Designing a nanobody against a BrnT family toxin

The target is a bacterial toxin of the BrnT family, whose members belong to toxin-antitoxin systems.

Target sequence: MTPLQLRFVDNAFKHGVTEDEIWEVFLNRNLSCVIVLYRKSGAEKIYNALGASEAGRYLVIGFVKETERTYRVIHANDMKDFERKRFKKLRHKK

Starting nanobody, 118 residues: QVQLQESGGGLVQAGGSLRLSCAASGSLFSNGLPGWYRQAPGKEREFVAAIIPRTHPNYADSVKGRFTISRDNAKNTVYLQMNSLKPEDTAVYYCAVIVNMIKDKTYWGQGTQVTVSS

A model of the two together, with the target as the first chain:
Amino acid sequence: MTPLQLRFVDNAFKHGVTEDEIWEVFLNRNLSCVIVLYRKSGAEKIYNALGASEAGRYLVIGFVKETERTYRVIHANDMKDFERKRFKKLRHKK
Amino acid sequence: QVQLQESGGGLVQAGGSLRLSCAASGSLFSNGLPGWYRQAPGKEREFVAAIIPRTHPNYADSVKGRFTISRDNAKNTVYLQMNSLKPEDTAVYYCAVIVNMIKDKTYWGQGTQVTVSS
């Protein structure tokens, strides 16, 4: 279910990614946003949303599903080179 | 079955205005993220605008200040007011509702043509 809201941990913005840029990724602005399972920590699943902002920043947004309508964003970063390569590969499979 | 029906497209001169409407059935708009997307010939479909609960609407940079997305809950309808239209806005405009990001599920309308002549 698509979240009706995002919640942000205190450090989610420490790398200069704004809330608007995070929403741009989740709105699938280029119809190429890819969500992958990043890690399981016990019963908790951590997902990565990979996508681009409107300005063309390649971003990785780490989040957990808190409820059917709420994602908790735990970090947001510019993609590293290996993540950008993976994203381009996964995007073409869509 | 859930349906999205766009209307309001047409031919308009540059500098003109159009208002697109998207009617939905059921609770689709309250259970997802409604928005507008567009596709010009030979191009990929691109984001235009979306309604985000509890915050401001989000717009593509190319339309900010010219386009306004809004919602009428009583009519179960989402609108796109398009002002100061440019030839570059020529596209098929799609209403869509993202209902599951993790499972990648989005409902799409059939689209309405907007043509802006110079």

The site includes a helical stretch of the target carrying Asp20, Trp23, Phe26 and Leu27, and a strand surface formed by Tyr47, Phe63, Lys65 and Tyr71. All three CDRs and part of the nanobody's framework meet the helical stretch, while CDR3 also reaches the strands. Numbering is sequential along each chain and follows no antibody scheme.

All structures and binding outcomes here are computed predictions, with nothing measured in an assay. Each variant is made from the working design, meaning the best so far, and compared with it.

1. N31I changes a CDR1 asparagine that hydrogen-bonds to target Arg69. With it installed, the nanobody is predicted to be a better binder, and this becomes the working design. Ile31 lies against target Met1 and Arg69, and its backbone hydrogen-bonds to that of target Leu4. In CDR3, Asn100 gains a hydrogen bond to target Tyr71, and Met101 reaches target Leu6 and Trp23. A nonpolar side chain probably suits the methionine and the aliphatic stem of the arginine.

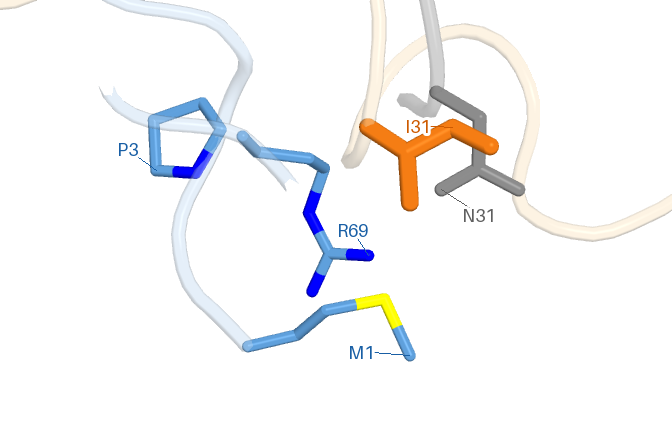
N31I beside target Met1, Pro3 and Arg69, with the old side chain gray, the new one orange and target residues blue. Only one of the repeated predictions is pictured each time, with dashes for its possible hydrogen bonds; the text counts only contacts that most of the models share.

2. G32N adds a side chain to a CDR1 glycine that only grazes target Leu4. This nanobody is predicted to bind far more loosely, so Gly32 stays. No reliable pose emerges from which to read contacts. The loop may need glycine's small size or its backbone freedom.

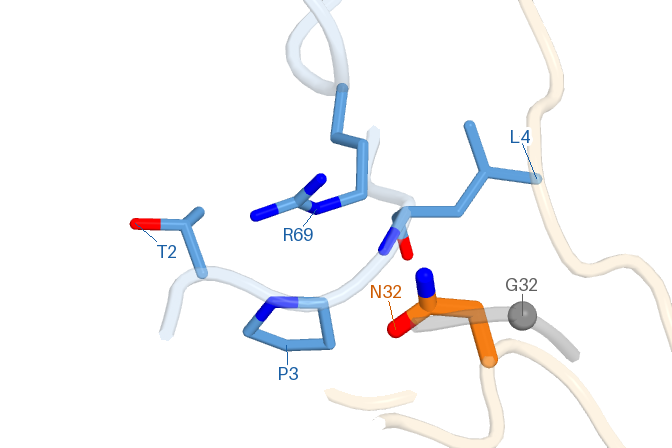
G32N superposed on the working design's pose, near target Thr2, Pro3, Leu4 and Arg69.

3. L33V shortens a CDR1 leucine resting on target Leu4 and Trp23. All told, the variant is expected to bind about as well, and Leu33 is retained. Valine keeps both partners, and binder Ile52 picks up target Leu27. A smaller hydrophobic residue apparently covers this patch adequately.

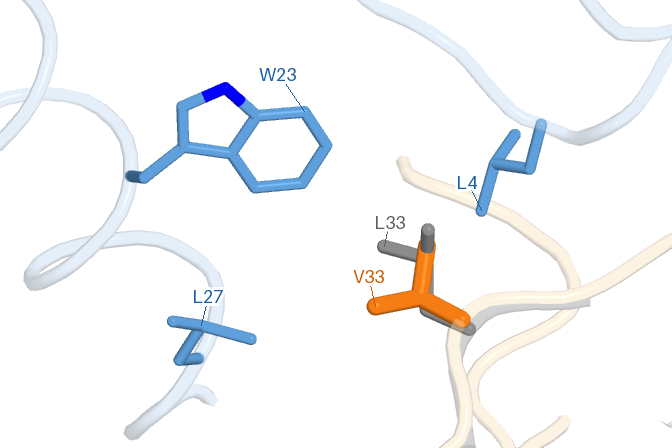
L33V with target Leu4, Trp23 and Leu27.

4. G32Y puts an aromatic ring on the glycine at the edge of target Leu4. The computed consequence is greatly weakened binding, and the change is dropped. The nanobody cannot be placed with confidence. Since tyrosine and the much smaller asparagine fare alike, crowding or backbone strain seems likelier than a mismatch in polarity.

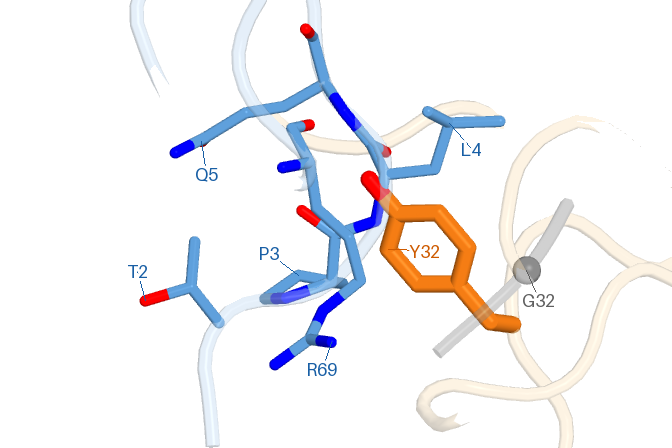
G32Y overlaid on the working design's pose, with target Pro3, Leu4, Gln5 and Arg69.

5. A50Y enlarges a CDR2 alanine that touches target Leu27. The predicted effect is that binding gets much weaker, so Ala50 remains. The resulting pose is uncertain. Binder Phe47, Asn58 and Ile98 already surround that leucine, probably leaving room for a methyl group but not a ring.

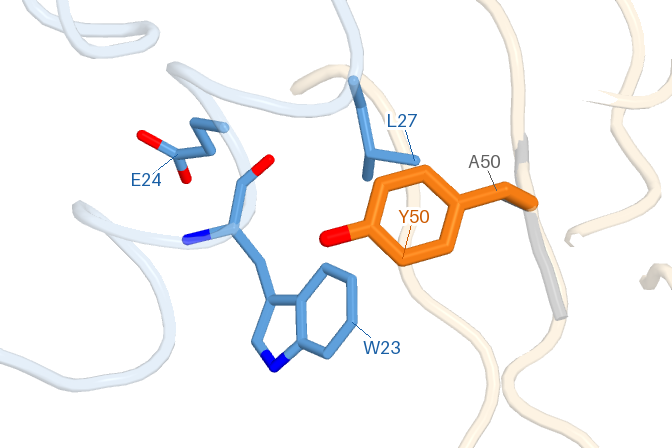
A50Y superposed on the working design's pose, beside target Trp23, Glu24 and Leu27.

6. L33E places a carboxylate where leucine meets target Leu4 and Trp23. With glutamate installed, the nanobody is modelled as a far poorer binder and is set aside. It has no dependable pose. Given that valine is tolerated, the likely cost is taking a charge out of water and burying it against nonpolar groups.

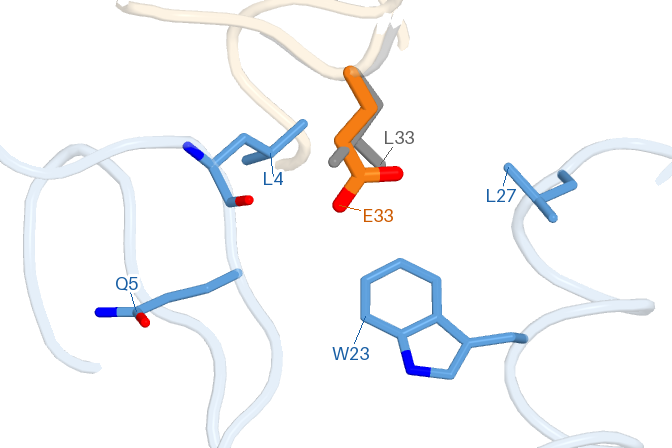
L33E laid onto the working design's pose, with target Leu4, Gln5, Trp23 and Leu27.

7. G32L tries an aliphatic side chain where glycine brushes target Leu4. The prediction is a much looser hold on the target, and glycine stays. Again the placement is unresolved. Polar, aromatic and aliphatic replacements all do badly, which suggests a need for glycine's geometry.

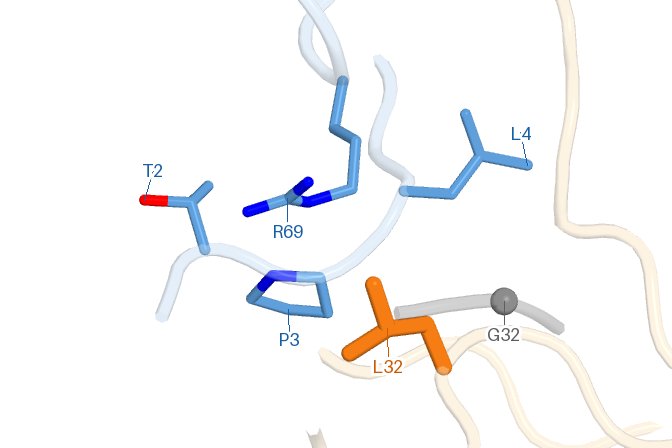
G32L overlaid on the working design's pose, near target Thr2, Pro3, Leu4 and Arg69.

8. P53V replaces a CDR2 proline lying against target Pro3. Overall, the variant is predicted to bind far more weakly and is not kept. Valine touches target Pro3 and Gln5, and binder Asn58 and the Tyr59 backbone gain hydrogen bonds to target Arg29. However, the hydrogen bonds from binder Arg54 to target Gln5 and binder His56 to target Asp20 disappear, and binder Ile98 leaves target Leu27. Proline probably holds CDR2 in a shape that presents its neighbours well.

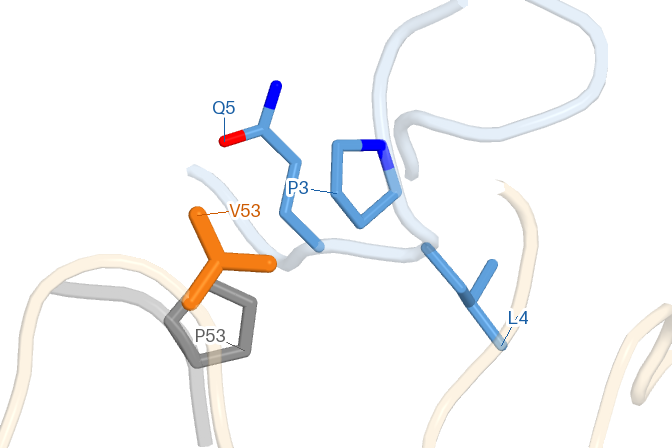
P53V with target Pro3, Leu4 and Gln5.

9. T55R changes a CDR2 threonine that has no consistent partner on the target. The expected consequence is essentially preserved binding, and Thr55 stays. Arginine forms salt bridges with target Glu19 and Asp20, while binder Ile98 loses target Leu27 and binder Met101 loses target Leu6 and Trp23. The gains and losses may cancel, or the salt bridges may be worth little in competition with water.

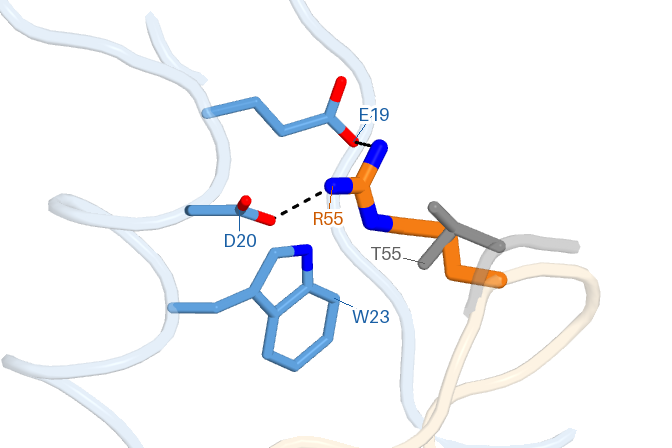
T55R with target Glu19, Asp20 and Trp23.

10. N58D turns a CDR2 amide that sits against target Leu27 into an acid. The likely effect, by prediction, is much weaker binding, so Asn58 remains. Aspartate makes a salt bridge with target Arg29 and CDR2 gains some other contacts, but binder His56, Asp61 and Met101 lose contacts with target Asp20, Glu54 and Leu6, respectively. A negative charge near target Leu27 and Glu24 may cost more than the salt bridge returns.

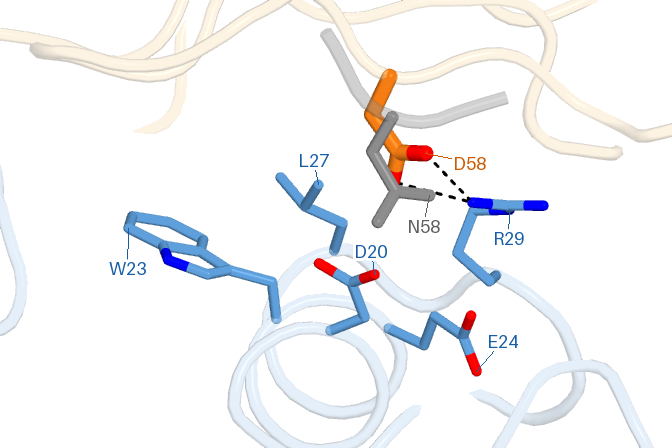
N58D among target Asp20, Trp23, Glu24, Leu27 and Arg29.

11. I52D swaps a CDR2 isoleucine on target Trp23 for a short acid. With this change, the nanobody is expected to be a much inferior binder, and Ile52 is kept. No trustworthy pose results. Aspartate presumably removes hydrophobic cover from the indole and leaves a poorly solvated charge there.

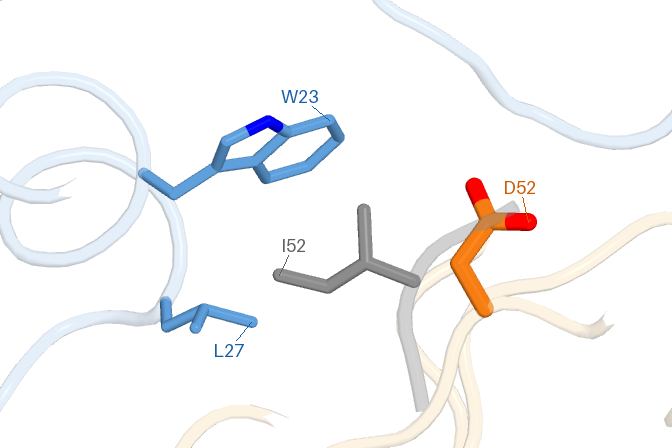
I52D superposed on the working design's pose, beside target Trp23 and Leu27.

12. I102L moves the branch point of a CDR3 side chain nestled among target Tyr47, Phe63, Lys65 and Tyr71. As modelled, it binds much like the working design, which keeps Ile102. Leucine meets the same residues, although the backbone of binder Met101 loses a hydrogen bond to target Tyr71. This largely aromatic patch seems to accept either isomer.

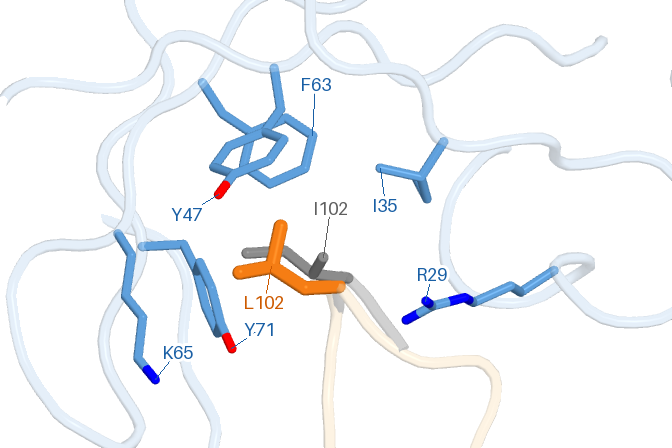
I102L among target Ile35, Tyr47, Phe63, Lys65 and Tyr71.

13. I52Y brings a ring to the position where isoleucine contacts target Trp23. In sum, the variant is computed to bind far more weakly and is discarded. Its pose is too uncertain to interpret. Aromatic rings can stack, but the space beside this tryptophan may fit only a compact side chain.

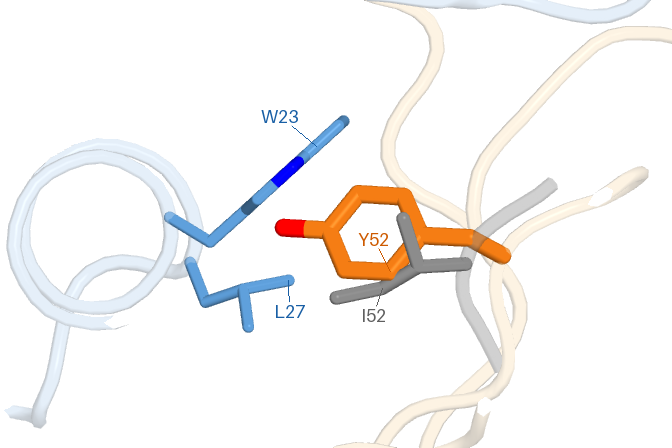
I52Y laid onto the working design's pose, with target Trp23 and Leu27.

14. S30W enlarges a CDR1 serine that skims target Thr2 and Pro3. The predicted consequence is weakened binding, so Ser30 stays. Tryptophan rests on target Met1, and binder Met101 and Asp104 engage target Arg29. Meanwhile, the CDR3 contacts that arrived with N31I are lost. The bulky ring may shift how the nanobody sits, though the contacts alone do not settle the cause.

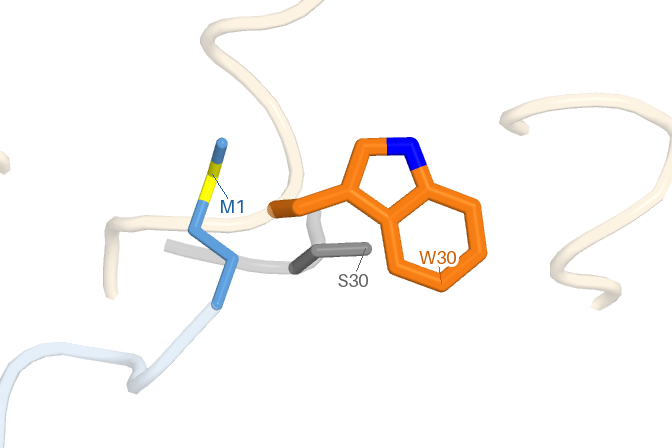
S30W beside target Met1.

15. I52R puts a long, positively charged side chain in place of the isoleucine on target Trp23. Binding is expected to get much weaker, and the change is rejected. No clear binding arrangement emerges. With aspartate, tyrosine and arginine all disfavored, this position appears to need both nonpolar character and modest size.

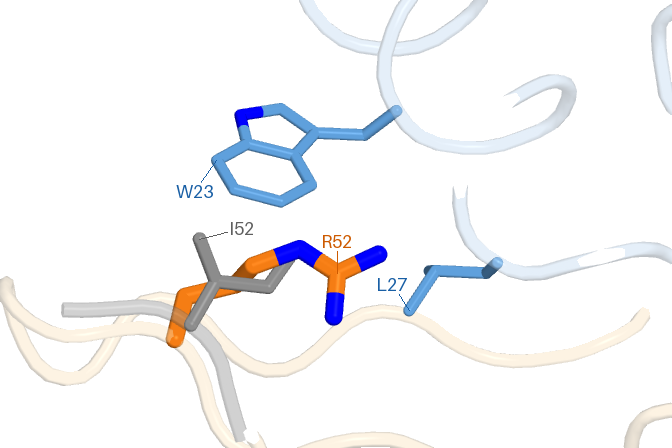
I52R overlaid on the working design's pose, near target Trp23 and Leu27.

16. I31D replaces the isoleucine that touches target Met1 and Arg69 and shares a backbone hydrogen bond with target Leu4. With aspartate installed, the nanobody is predicted to be a far worse binder, so Ile31 stays. Asp31 still touches Met1 and has a backbone hydrogen bond to Arg69, but the Leu4 bond goes, as do the CDR3 contacts gained with N31I. Binder Arg54 adds packing against target Gln5, and binder Asp104 a salt bridge to target Lys94. The new carboxylate forms no salt bridge with Arg69, so it probably sits uncompensated against a nonpolar surface.

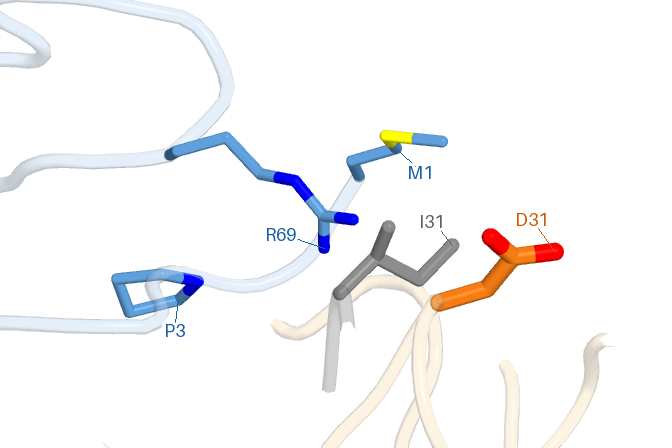
I31D with target Met1, Pro3 and Arg69.

17. P53G removes the CDR2 ring that leans on target Pro3. This nanobody is modelled as binding far more loosely, and Pro53 remains. Glycine hardly reaches Pro3, and binder Met101 loses target Trp23, though binder Asp104 pairs with target Lys94. As with valine, binder Arg54 and His56 lose their hydrogen bonds to the target, supporting the idea that proline organizes the loop.

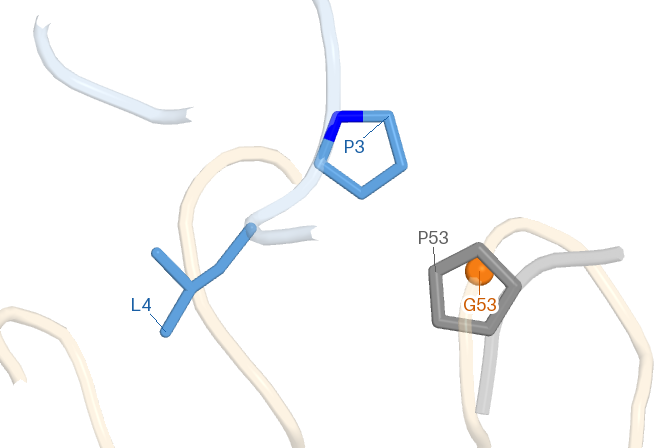
P53G with target Pro3 and Leu4.

18. I102S puts a small polar residue where isoleucine meets target Tyr47, Phe63, Lys65 and Tyr71. All told, predicted binding is much weaker, and Ile102 is retained. The complex has no well-defined pose. Because leucine serves here, the likely problem is the loss of hydrophobic bulk against the aromatic rings.

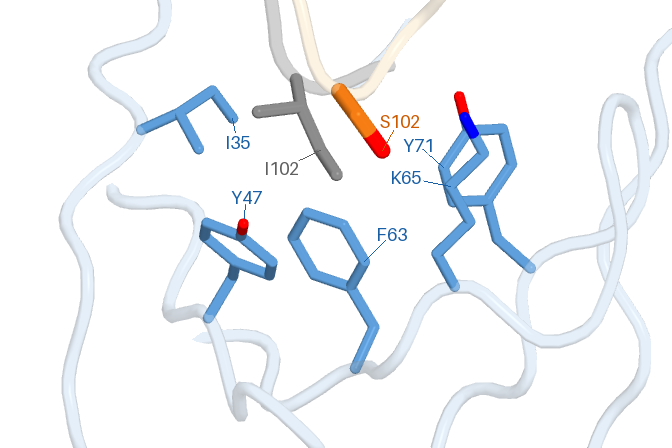
I102S superposed on the working design's pose, among target Ile35, Tyr47, Phe63, Lys65 and Tyr71.

19. I31P substitutes proline for the isoleucine that lies against target Met1 and Arg69 and pairs with the backbone of target Leu4. The computed consequence is strengthened binding, and this becomes the working design. Pro31 keeps Met1 and has a backbone hydrogen bond to Arg69, while the Leu4 bond is lost. Binder Tyr37 and Ile98 now contact target Asn30, the tyrosine also through a hydrogen bond. The CDR3 contacts gained with N31I disappear, so they seem dispensable. Aspartate makes much the same local contacts with the opposite outcome, which suggests that what matters is an uncharged, nonpolar side chain, with proline perhaps also stiffening CDR1.

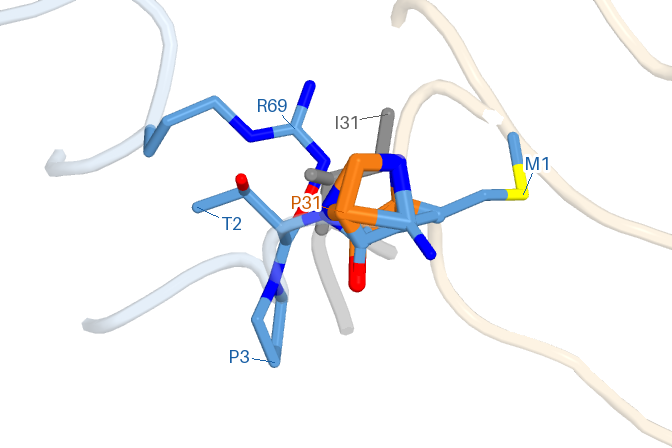
I31P with target Met1, Thr2, Pro3 and Arg69.

The best design overall is variant 19. Reached through N31I and then I31P, it differs from the start only by N31P and is predicted to bind far better, with a confidently modelled interface.

Final sequence: QVQLQESGGGLVQAGGSLRLSCAASGSLFSPGLPGWYRQAPGKEREFVAAIIPRTHPNYADSVKGRFTISRDNAKNTVYLQMNSLKPEDTAVYYCAVIVNMIKDKTYWGQGTQVTVSS

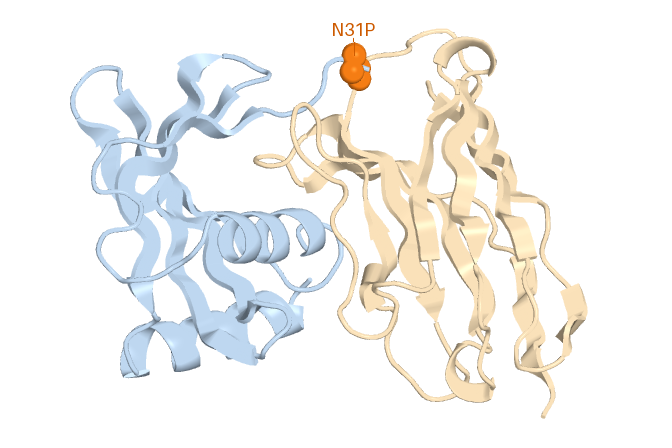
The whole final complex, with the target pale blue, the nanobody pale orange and the N31P side chain as orange spheres.

For this target, the predictions favor close-fitting nonpolar side chains on loops that keep their shape. Beside target Met1 and Arg69, binder position 31 does best with proline, then isoleucine, and less well with asparagine or aspartate. Over target Trp23 and Leu27, the favored binder residues are leucine or valine at 33, alanine at 50, isoleucine at 52 and neutral asparagine at 58. The target's aromatic strand patch calls for isoleucine or leucine at binder position 102. Binder Gly32 and Pro53 are best kept, probably for loop geometry. Framework residues Tyr37, Arg45, Phe47 and Trp108 complete the modelled interface around target Leu27, Asn30 and Leu31, although no variant tests them.

The predictions argue against acids at binder positions 31, 33, 52 and 58, large rings at 30, 50 and 52, arginine at 52, and a small polar residue at 102. A new salt bridge is not enough reason to keep a change, since neither those from position 55 nor the one from 58 improves predicted binding.